# Designing an antibody against a bacterial receiver domain: questions and answers

The target is a response regulator from Flavobacteriaceae, a protein with a CheY-like receiver domain, an AAA-type ATPase domain and a DNA-binding domain; the chain used here may be only one of these. Receiver domains are the switch modules of bacterial signalling, usually controlled by phosphorylation of an aspartate.

Target sequence: MKRILIVDDDRIIGEMLKYMFNFRGFEVWVTANAGEAYHTILQQKIELIILDKFLAGLDGIALCTTLTTNKNTAHVPVIMMSAHPEIKMECLRAGASAFISKPFEMNTLFENIEKVLGK

The binder is an antibody Fv, one heavy and one light variable domain. Residues are numbered sequentially along each chain.

Starting binder: VH: QVQLQESGPGLVKPSETLSVTCTVSGGSISSSHSLWGWIRQPPGKGLEWIGSILLDVFTFYNPSLKSRVTISVDTSKNQFSLKLSSVTAADTAVYYCARIRFYRRDGSYEPEPQYADHWGQGTLVTVSS VL: DIQMTQSPSTLSASVGDSVTITCRASQSINDALAWYQQKPGKAPKLLIYKASTLQSGVPSRFSGSGSGTEFTLTISSLQPDDFATYYCQQSFDFPFTFGQGTKLEIK

Predicted starting complex, target first:
Amino acid sequence: MKRILIVDDDRIIGEMLKYMFNFRGFEVWVTANAGEAYHTILQQKIELIILDKFLAGLDGIALCTTLTTNKNTAHVPVIMMSAHPEIKMECLRAGASAFISKPFEMNTLFENIEKVLGK
Amino acid sequence: QVQLQESGPGLVKPSETLSVTCTVSGGSISSSHSLWGWIRQPPGKGLEWIGSILLDVFTFYNPSLKSRVTISVDTSKNQFSLKLSSVTAADTAVYYCARIRFYRRDGSYEPEPQYADHWGQGTLVTVSS
Amino acid sequence: DIQMTQSPSTLSASVGDSVTITCRASQSINDALAWYQQKPGKAPKLLIYKASTLQSGVPSRFSGSGSGTEFTLTISSLQPDDFATYYCQQSFDFPFTFGQGTKLEIK
């Protein structure tokens, strides 16, 4: 069972995604607090991060850069999500393994997750 | 109370695109994390879930229809729409729009299984030459 | 896909009777089951969700039970307005699927 962290400041959306992912056999953590993402990744041994570009008090691209350049977390792939498709290249340069435009089709998200995890 | 009403052409030719629009009244389509969906019923047969949209977040579609389905929202008109491409006679059905409940609205935000708690009246779309 | 099988397909009963309709899932769906009522020419109406929770505004003579793979809808003291077709629906896994329906007819 793969361990996934969703970082999204909309708690209702995060919990809904967790609910839907759990039925697909993923074990999911959700945080609205980007400042706690680092600790959660290490403590829960997260294997994939799904990160919304907009976060309360923190730029999601900056968080992505931090996670992908930190030696303790750089091995964990990051999927970035945004309603702004024009930022895709900036997300990829920040080290994201994939970029998904919102609104996204849910089965496409699951397919991207499987590809990123090597399935 | 939220009310939903389907509209669109009642007749579509094979291989063309079926299009139905749902107008929401008594509430805003963009308020309170609303999930909006489409369900169809071929004449004399059972119900089939088509797909749904969570505004500005995601869509999800029945895998059997995925390549042919698009669900979209027009917030300025308080409407959401279904497009189904490359139709055949098998797509003849009554098309219903619905509001889908997926979390408790008691402040807990606990997720719930998805159920359609409000339905439109339905509109028959016939696919015929 | 999770298949939902209802029984019986047709049920005849009189006003005042109590009836039970059964829905069986092809795999465990925990409590992720809803019951809908549909009258001819009308949209379905949600009666019960989470297997046993009564939707607001639905008469208490409707009740649901079950979990896992076996579920029942019970209608006690049938009224004329209860003669309709009933569908179960799972929302445990995609695609969300419906039973084929049970038509409840007046005897």

The site is one helical face, R11 to M20, flanked by loops holding D10, F23, R24 and K102 to E105, with M106 just beyond. It is largely greasy (I12, I13, M16, L17, M20, F104, M106), with charges at its edges.

In the starting model, heavy-chain CDR-H2 does much of the work. F58 sits among target M16, L17, F104 and M106, V57 and T59 pair backbone to backbone with the 104 to 106 stretch, and F60 covers M20 and M106. Heavy-chain H33 hydrogen-bonds to target D10, CDR-H3 lies over I12, M16 and Y19, and light-chain F92 and F94 reach F23 and M20.

Structures and outcomes alike are computed: they are what a prediction model expects, and real binding may differ. Each design edits the incumbent, the best design so far.

## 1. Heavy-chain T59E/P113L

Q: T59 is in CDR-H2 and P113 in CDR-H3. Is the heavy-chain T59E/P113L variant a gain or a loss for binding?

A: Seemingly a large loss, by prediction, so the incumbent stays. T59 pairs through its backbone with target F104 and M106, while P113 only grazes Y19. With both edits, the model finds no placement it trusts. One possible reason is that E59 brings a negative charge near target E105, but the two edits are not separated.

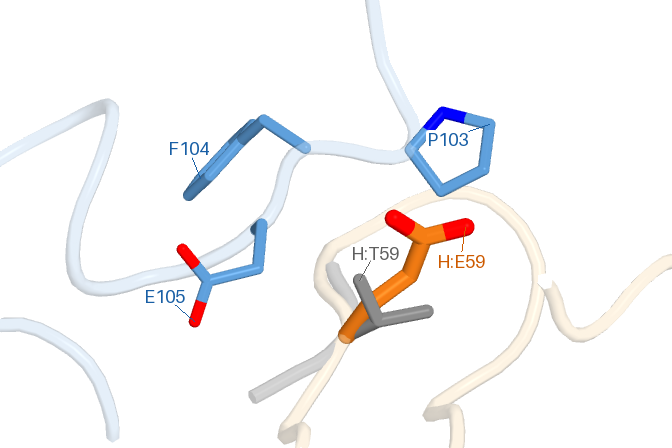
Heavy-chain T59E near target P103, F104 and E105, with the old side chain gray, the new one orange and the target's residues blue. Each close-up shows one of several predicted models, with close polar atoms joined by dashes; the text counts only contacts that most of the models share.

## 2. Heavy-chain F58Q/Y103R

Q: How does the heavy-chain F58Q/Y103R substitution, in CDR-H2 and CDR-H3, alter the interaction between binder and target?

A: The interaction is predicted to be greatly diminished, and the incumbent is kept. F58 nestles among target M16, L17, F104 and M106, and Y103 lies against I12. The variant has no reliable pose, so its new contacts are unknown. Both edits put polar or charged groups where the target is greasy, which probably costs binding.

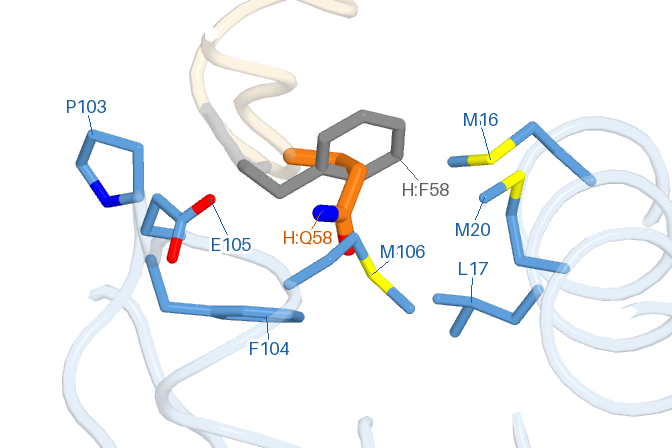
Heavy-chain F58Q, with target M16, L17, M20, F104 and M106 among the residues drawn.

## 3. Heavy-chain F58L / light-chain F92Y

Q: Here F58 becomes another greasy residue, and light-chain F92, in CDR-L3, gains a hydroxyl. What is the effect of F58L/F92Y on binding to the target?

A: Strongly unfavourable: binding is predicted to suffer, and the incumbent survives. F58 has the same four greasy partners as before, and light-chain F92 rests on target F23. Neither contact can be traced in the variant, whose pose is uncertain. Leucine stays greasy but lacks the aromatic ring, a plausible though unisolated cause.

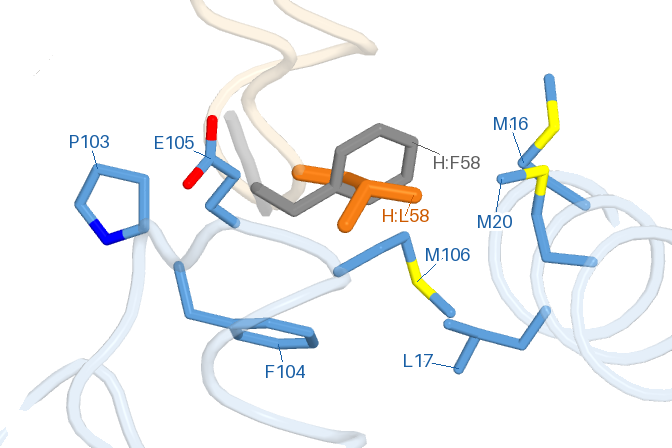
Heavy-chain F58L, with target M16, L17, M20, F104 and M106 among the residues drawn.

## 4. Heavy-chain F58Y / light-chain F94L

Q: Now F58 keeps a ring but gains a hydroxyl, while light-chain F94, in CDR-L3, loses its ring. Is F58Y/F94L a gain or a loss?

A: Seemingly a large loss, again only as predicted; the incumbent is unchanged. F58 loses its dependable place by M16, L17, F104 and M106, and light-chain F94 its place on target M20, because the model cannot settle the complex. The added hydroxyl may sit poorly in greasy surroundings, yet F94L could be equally to blame.

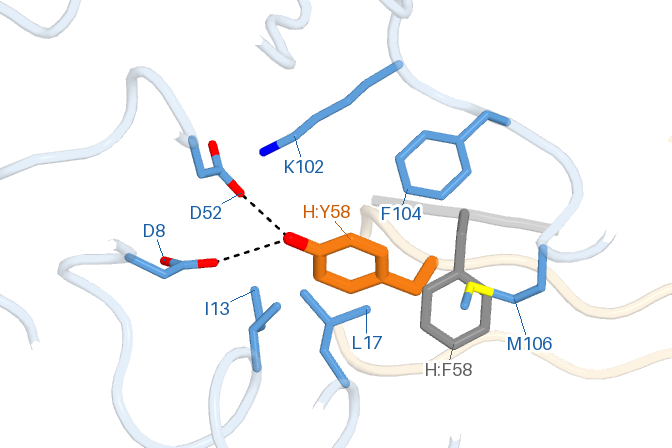
Heavy-chain F58Y, with target I13, L17, K102, F104 and M106 among the residues drawn.

## 5. Heavy-chain L35N

Q: L35 is in CDR-H1. How does the heavy-chain L35N edit, made alone, alter the interaction?

A: It leaves the predicted interaction about unaltered, and the incumbent stays. L35 only brushes target M16, and N35 makes no steady contact. The pose shifts, however. Heavy-chain I53 reaches P103 and L55 reaches I12 and I13, while L54 leaves I13, F60 leaves M106 and T59 drops its backbone bond with M106. These gains and losses may roughly cancel.

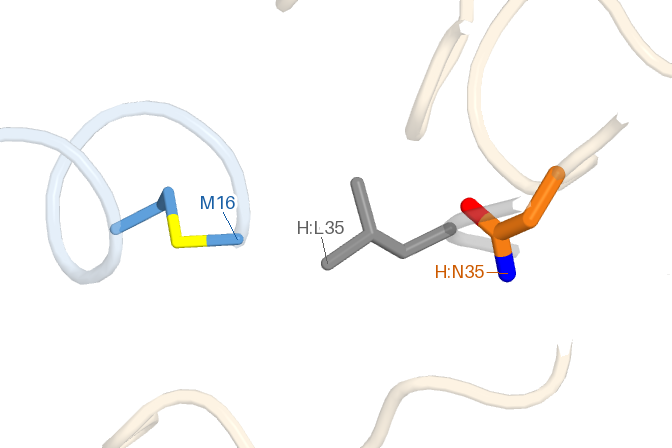
Heavy-chain L35N beside target M16.

## 6. Heavy-chain V57M/Y109G

Q: V57 is in CDR-H2 and Y109 in CDR-H3. What does the heavy-chain V57M/Y109G design do to binding?

A: Unfavourable, and by a wide margin: binding is predicted to suffer, so the incumbent holds. V57 covers target I13 and shares a backbone hydrogen bond with F104; Y109 covers I12. The model offers no dependable pose for the pair. Glycine has no side chain to lay over I12, which may matter, though V57M is not excluded as the cause.

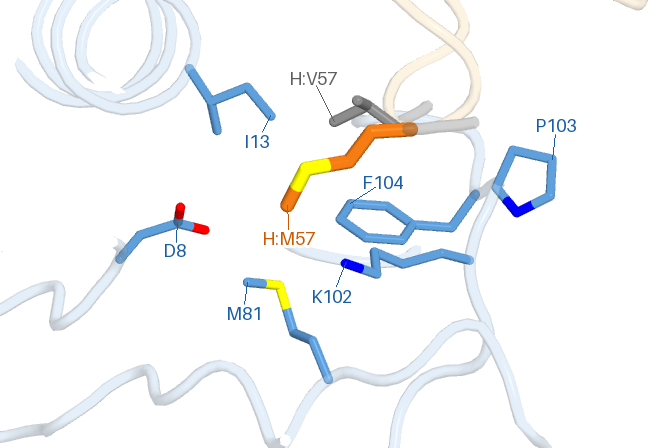
Heavy-chain V57M, with target I13, K102, P103 and F104 among the residues drawn.

## 7. Heavy-chain T59G/Y103K

Q: T59 returns, this time losing its side chain, and Y103 becomes a lysine. Is heavy-chain T59G/Y103K a gain or a loss?

A: Seemingly a loss, a plain one rather than a large one, in the prediction. The incumbent remains. T59's backbone bonds to target F104 and M106 and Y103's contact with I12 all become uncertain. Lysine, like the arginine tried earlier, sets a positive charge against greasy I12, a likely handicap, but glycine at 59 may contribute.

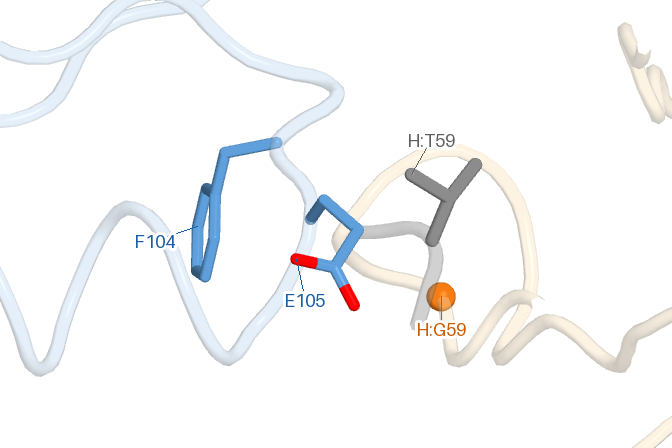
Heavy-chain T59G near target F104 and E105.

## 8. Heavy-chain F58Y/Q114F

Q: F58Y comes back with a different partner, Q114F in CDR-H3. How does the heavy-chain F58Y/Q114F design alter the interaction?

A: It is predicted to be greatly diminished, and the incumbent is not replaced. F58's greasy contacts are as before, and Q114 just grazes target M16 and M20. No trustworthy pose emerges, even though a phenylalanine might be expected to suit two methionines. F58Y has now fared badly with two different partners, which makes its hydroxyl a stronger suspect without proving the point.

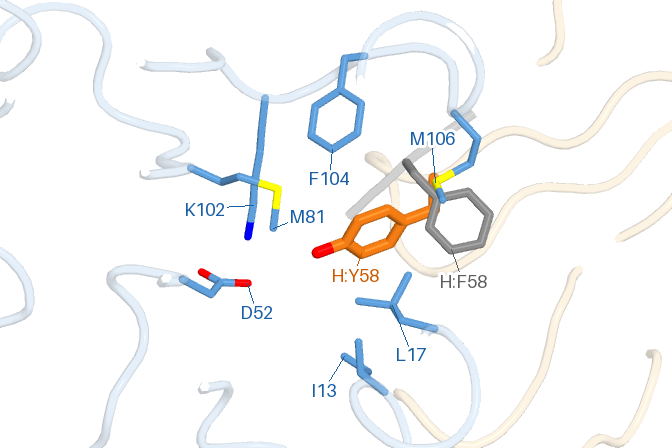
Heavy-chain F58Y, with target I13, L17, K102, F104 and M106 among the residues drawn.

## 9. Heavy-chain D56G

Q: D56, in CDR-H2, loses its whole side chain. What is the effect of the heavy-chain D56G edit, made alone?

A: Favourable: binding is predicted to improve, and D56G is carried forward in a new incumbent. The contacts do not say why. D56 lightly touches target K102 and P103, and so does G56. Removing a negative charge near a lysine would not obviously help, so the cause is best left open.

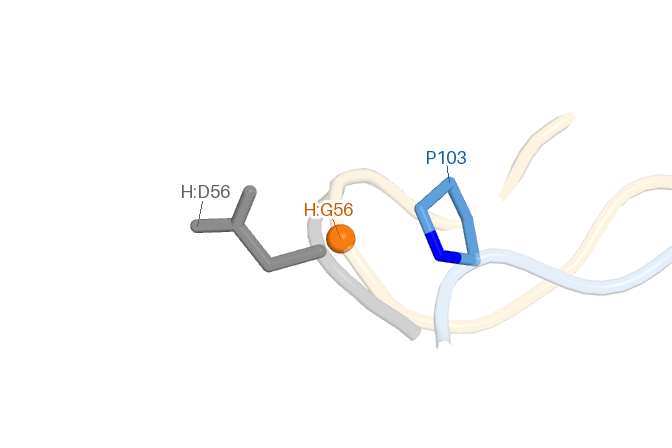
Heavy-chain D56G beside target P103.

## 10. Heavy-chain G56I/E110L

Q: The new G56 becomes a branched, greasy residue, and E110, in CDR-H3, loses its charge. Is heavy-chain G56I/E110L a gain or a loss?

A: Seemingly a large loss, as modelled, and the incumbent with G56 stays. G56 makes only light contact with K102 and P103, while E110 sits near target E15, like charge facing like. Removing that repulsion might look helpful, yet the pose becomes unreliable. Bulk at 56 may be the problem, but this pair cannot show it.

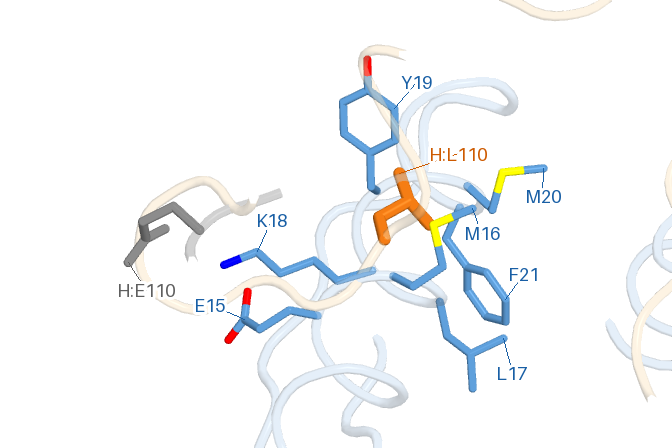
Heavy-chain E110L laid onto the earlier design's pose, with target E15, M16, Y19 and M20 among the residues drawn.

## 11. Heavy-chain F58W/P111M

Q: F58 now takes a larger ring system, and P111, in CDR-H3, a flexible greasy chain. How does heavy-chain F58W/P111M alter the interaction?

A: The interaction is predicted to be enhanced, and both edits join D56G in the new incumbent. W58 keeps F58's contacts with target L17, M20, F104 and M106, losing only M16. P111 touches E15 and Y19; M111 touches I12, E15 and M16. Heavy-chain F102 moves from I12 to Y19, Y61 gains a backbone hydrogen bond to E105, and L54 leaves I13. Tryptophan plausibly suits the site by being aromatic and mostly greasy, but the credit is shared.

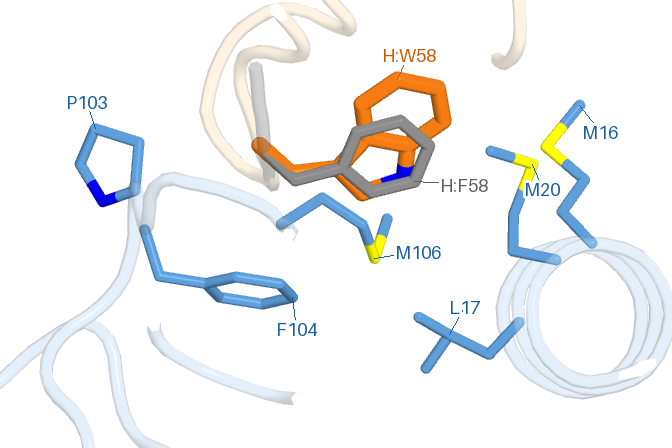
Heavy-chain F58W, with target M16, L17, M20, F104 and M106 among the residues drawn.

## 12. Heavy-chain F60V / light-chain F94P

Q: Two phenylalanines shrink, one in CDR-H2 and one in CDR-L3. What is the effect of F60V/F94P on binding?

A: Favourable: binding is predicted to improve, and both edits are carried forward. V60 keeps target M106 but gives up M20, which light-chain P94 now covers; F94 had only skimmed F23. Nearby, light-chain D93 gains a salt bridge with target R24. That pairing of opposite charges may help, though neither edit is tested alone.

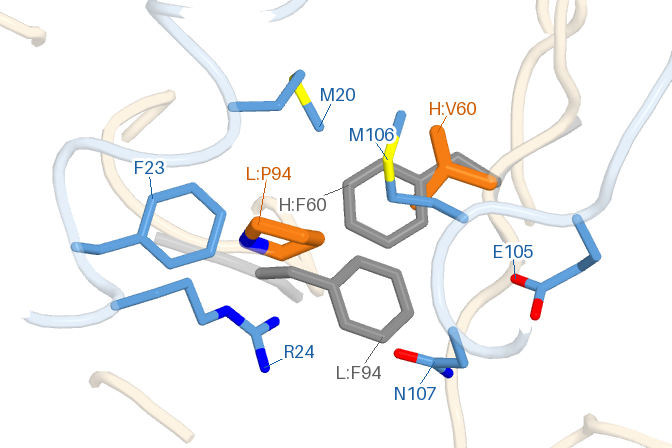
Heavy-chain F60V and light-chain F94P, with target M20, F23, R24 and M106 among the residues drawn.

## 13. Heavy-chain G56M

Q: Position 56 is tried again, alone, with a long greasy side chain. Is heavy-chain G56M a gain or a loss?

A: Seemingly a large loss in the model's view, so the incumbent keeps G56. The glycine's light touch on target K102 and P103 gives way to no dependable pose. As nothing else changes, the predicted harm belongs to this edit. A bulky side chain seems unwelcome here, which also fits the G56I design.

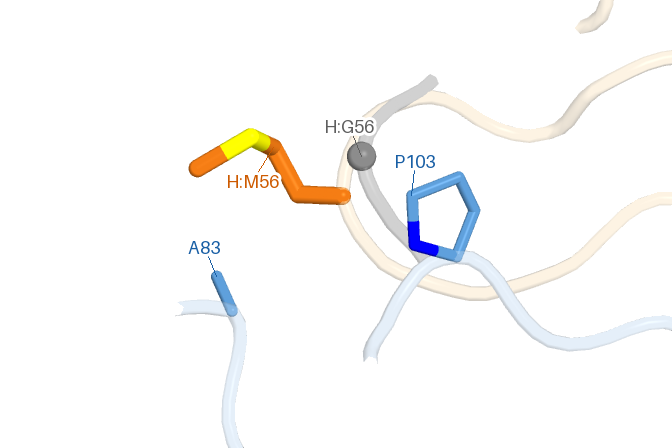
Heavy-chain G56M near target A83 and P103.

## 14. Heavy-chain H33Y / light-chain S91T

Q: H33, in CDR-H1, becomes a tyrosine, and S91, in CDR-L3, a threonine. How does H33Y/S91T alter the interaction?

A: It leaves the predicted interaction about unaltered, and the incumbent stays. Y33 still hydrogen-bonds to target D10 and touches I12, I13 and M16, as H33 does. Light-chain S91 has a backbone hydrogen bond to Y19, whereas T91 merely grazes it. Tyrosine can supply both polarity and a ring, which may be why it stands in so well.

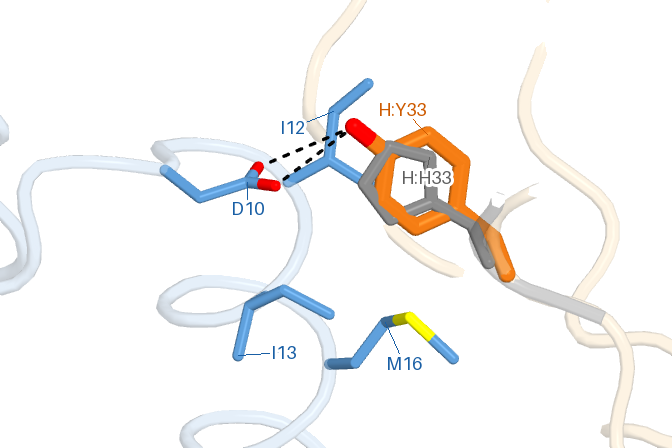
Heavy-chain H33Y with target D10, I12, I13 and M16.

## 15. Heavy-chain H33Y/E112I

Q: H33Y returns with E112I, in CDR-H3. What is the effect of this heavy-chain pair on binding?

A: Strongly unfavourable: binding is predicted to suffer, and the incumbent is retained. Y33 keeps its hydrogen bond to target D10 but misses M16. E112 and I112 both barely meet Y19. Elsewhere, heavy-chain Y109 loses R11 and light-chain P94 loses M20. Since H33Y was level in its other design, suspicion leans towards E112I, though the contacts at 112 itself do not explain the size of the drop.

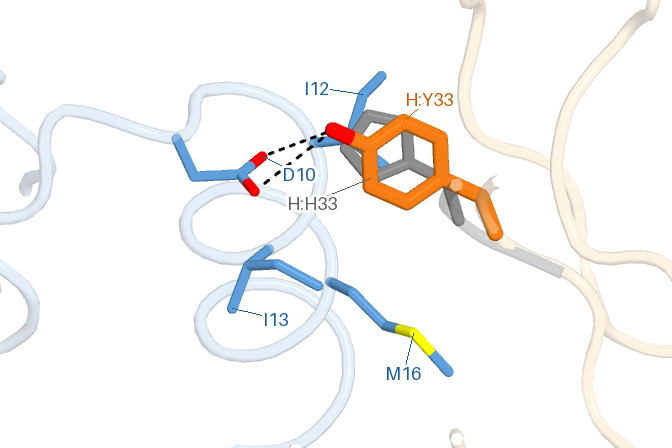
Heavy-chain H33Y with target D10, I12, I13 and M16.

## 16. Heavy-chain E112I / light-chain F92Y

Q: E112I now meets light-chain F92Y, also seen before. Is this design a gain or a loss?

A: Seemingly a large loss, by prediction; the incumbent is untouched. E112 has only its faint contact with target Y19, while light-chain F92 lies on F23. Neither replacement has a pose worth reading. The hydroxyl of Y92 may be awkward against a greasy ring, but both edits have appeared only in losing pairs, so the blame stays divided.

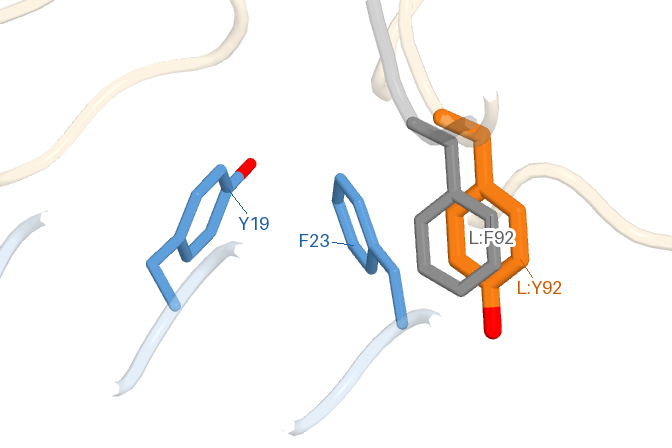
Light-chain F92Y near target Y19 and F23.

## 17. Heavy-chain V57M/E112I

Q: Finally, V57M and E112I are joined. How does this heavy-chain design alter the interaction?

A: It is predicted to be greatly diminished, and the incumbent stands. M57 keeps target I13 and the backbone bond with F104, and even adds K102; W58 adds I13. Against that, I112 has no steady contact, V60 loses M106 and light-chain P94 loses M20. Those lost greasy contacts may contribute, but they hardly account for so large a fall.

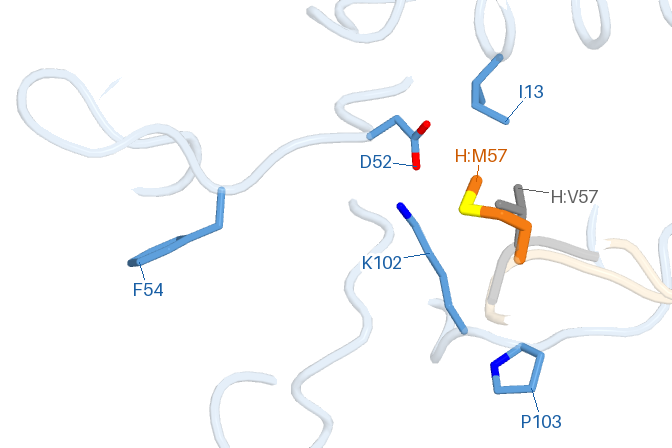
Heavy-chain V57M, with target I13, K102 and P103 among the residues drawn.

## The final design

The overall best is the design from question 12, with heavy-chain D56G, F58W, P111M and F60V and light-chain F94P. It is predicted to be far better than the start.

Final binder: VH: QVQLQESGPGLVKPSETLSVTCTVSGGSISSSHSLWGWIRQPPGKGLEWIGSILLGVWTVYNPSLKSRVTISVDTSKNQFSLKLSSVTAADTAVYYCARIRFYRRDGSYEMEPQYADHWGQGTLVTVSS VL: DIQMTQSPSTLSASVGDSVTITCRASQSINDALAWYQQKPGKAPKLLIYKASTLQSGVPSRFSGSGSGTEFTLTISSLQPDDFATYYCQQSFDPPFTFGQGTKLEIK

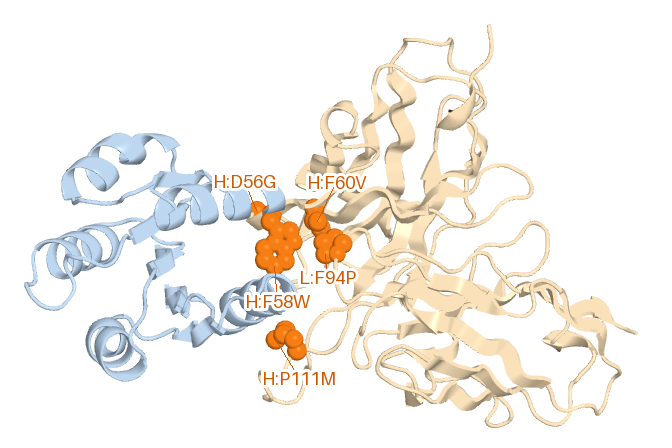
The whole final complex, target pale blue and binder pale orange, with side chains that differ from the start as orange spheres.

## What this target wants from a binder

The predictions favor a broad greasy surface, centred on heavy-chain position 58, against target L17, M20, F104 and M106. Tryptophan appears in an improved design there, while glutamine, leucine and tyrosine appear only in losing ones, always with a partner edit. Next door, they favor glycine at 56: methionine alone is harmful, and isoleucine fails in a pair.

Keeping V57 and T59, whose backbones pair with the target's 104 to 106 stretch, looks prudent, since every design that changes them loses. At 33, a side chain that can hydrogen-bond to D10 and touch its greasy neighbours seems to suit, whether histidine or tyrosine. In CDR-H3, aromatic Y103 and Y109 over I12 are worth keeping, and M111 belongs to an improved pair. E112 is best left alone, as isoleucine loses with three different partners, for reasons the contacts leave unclear.

On the light chain, F92 on target F23, D93 paired with R24 and P94 on M20 make up the favored set. What to avoid, then, is bulk at 56, charge against the greasy helix at 103, and, more tentatively, added polarity at 58.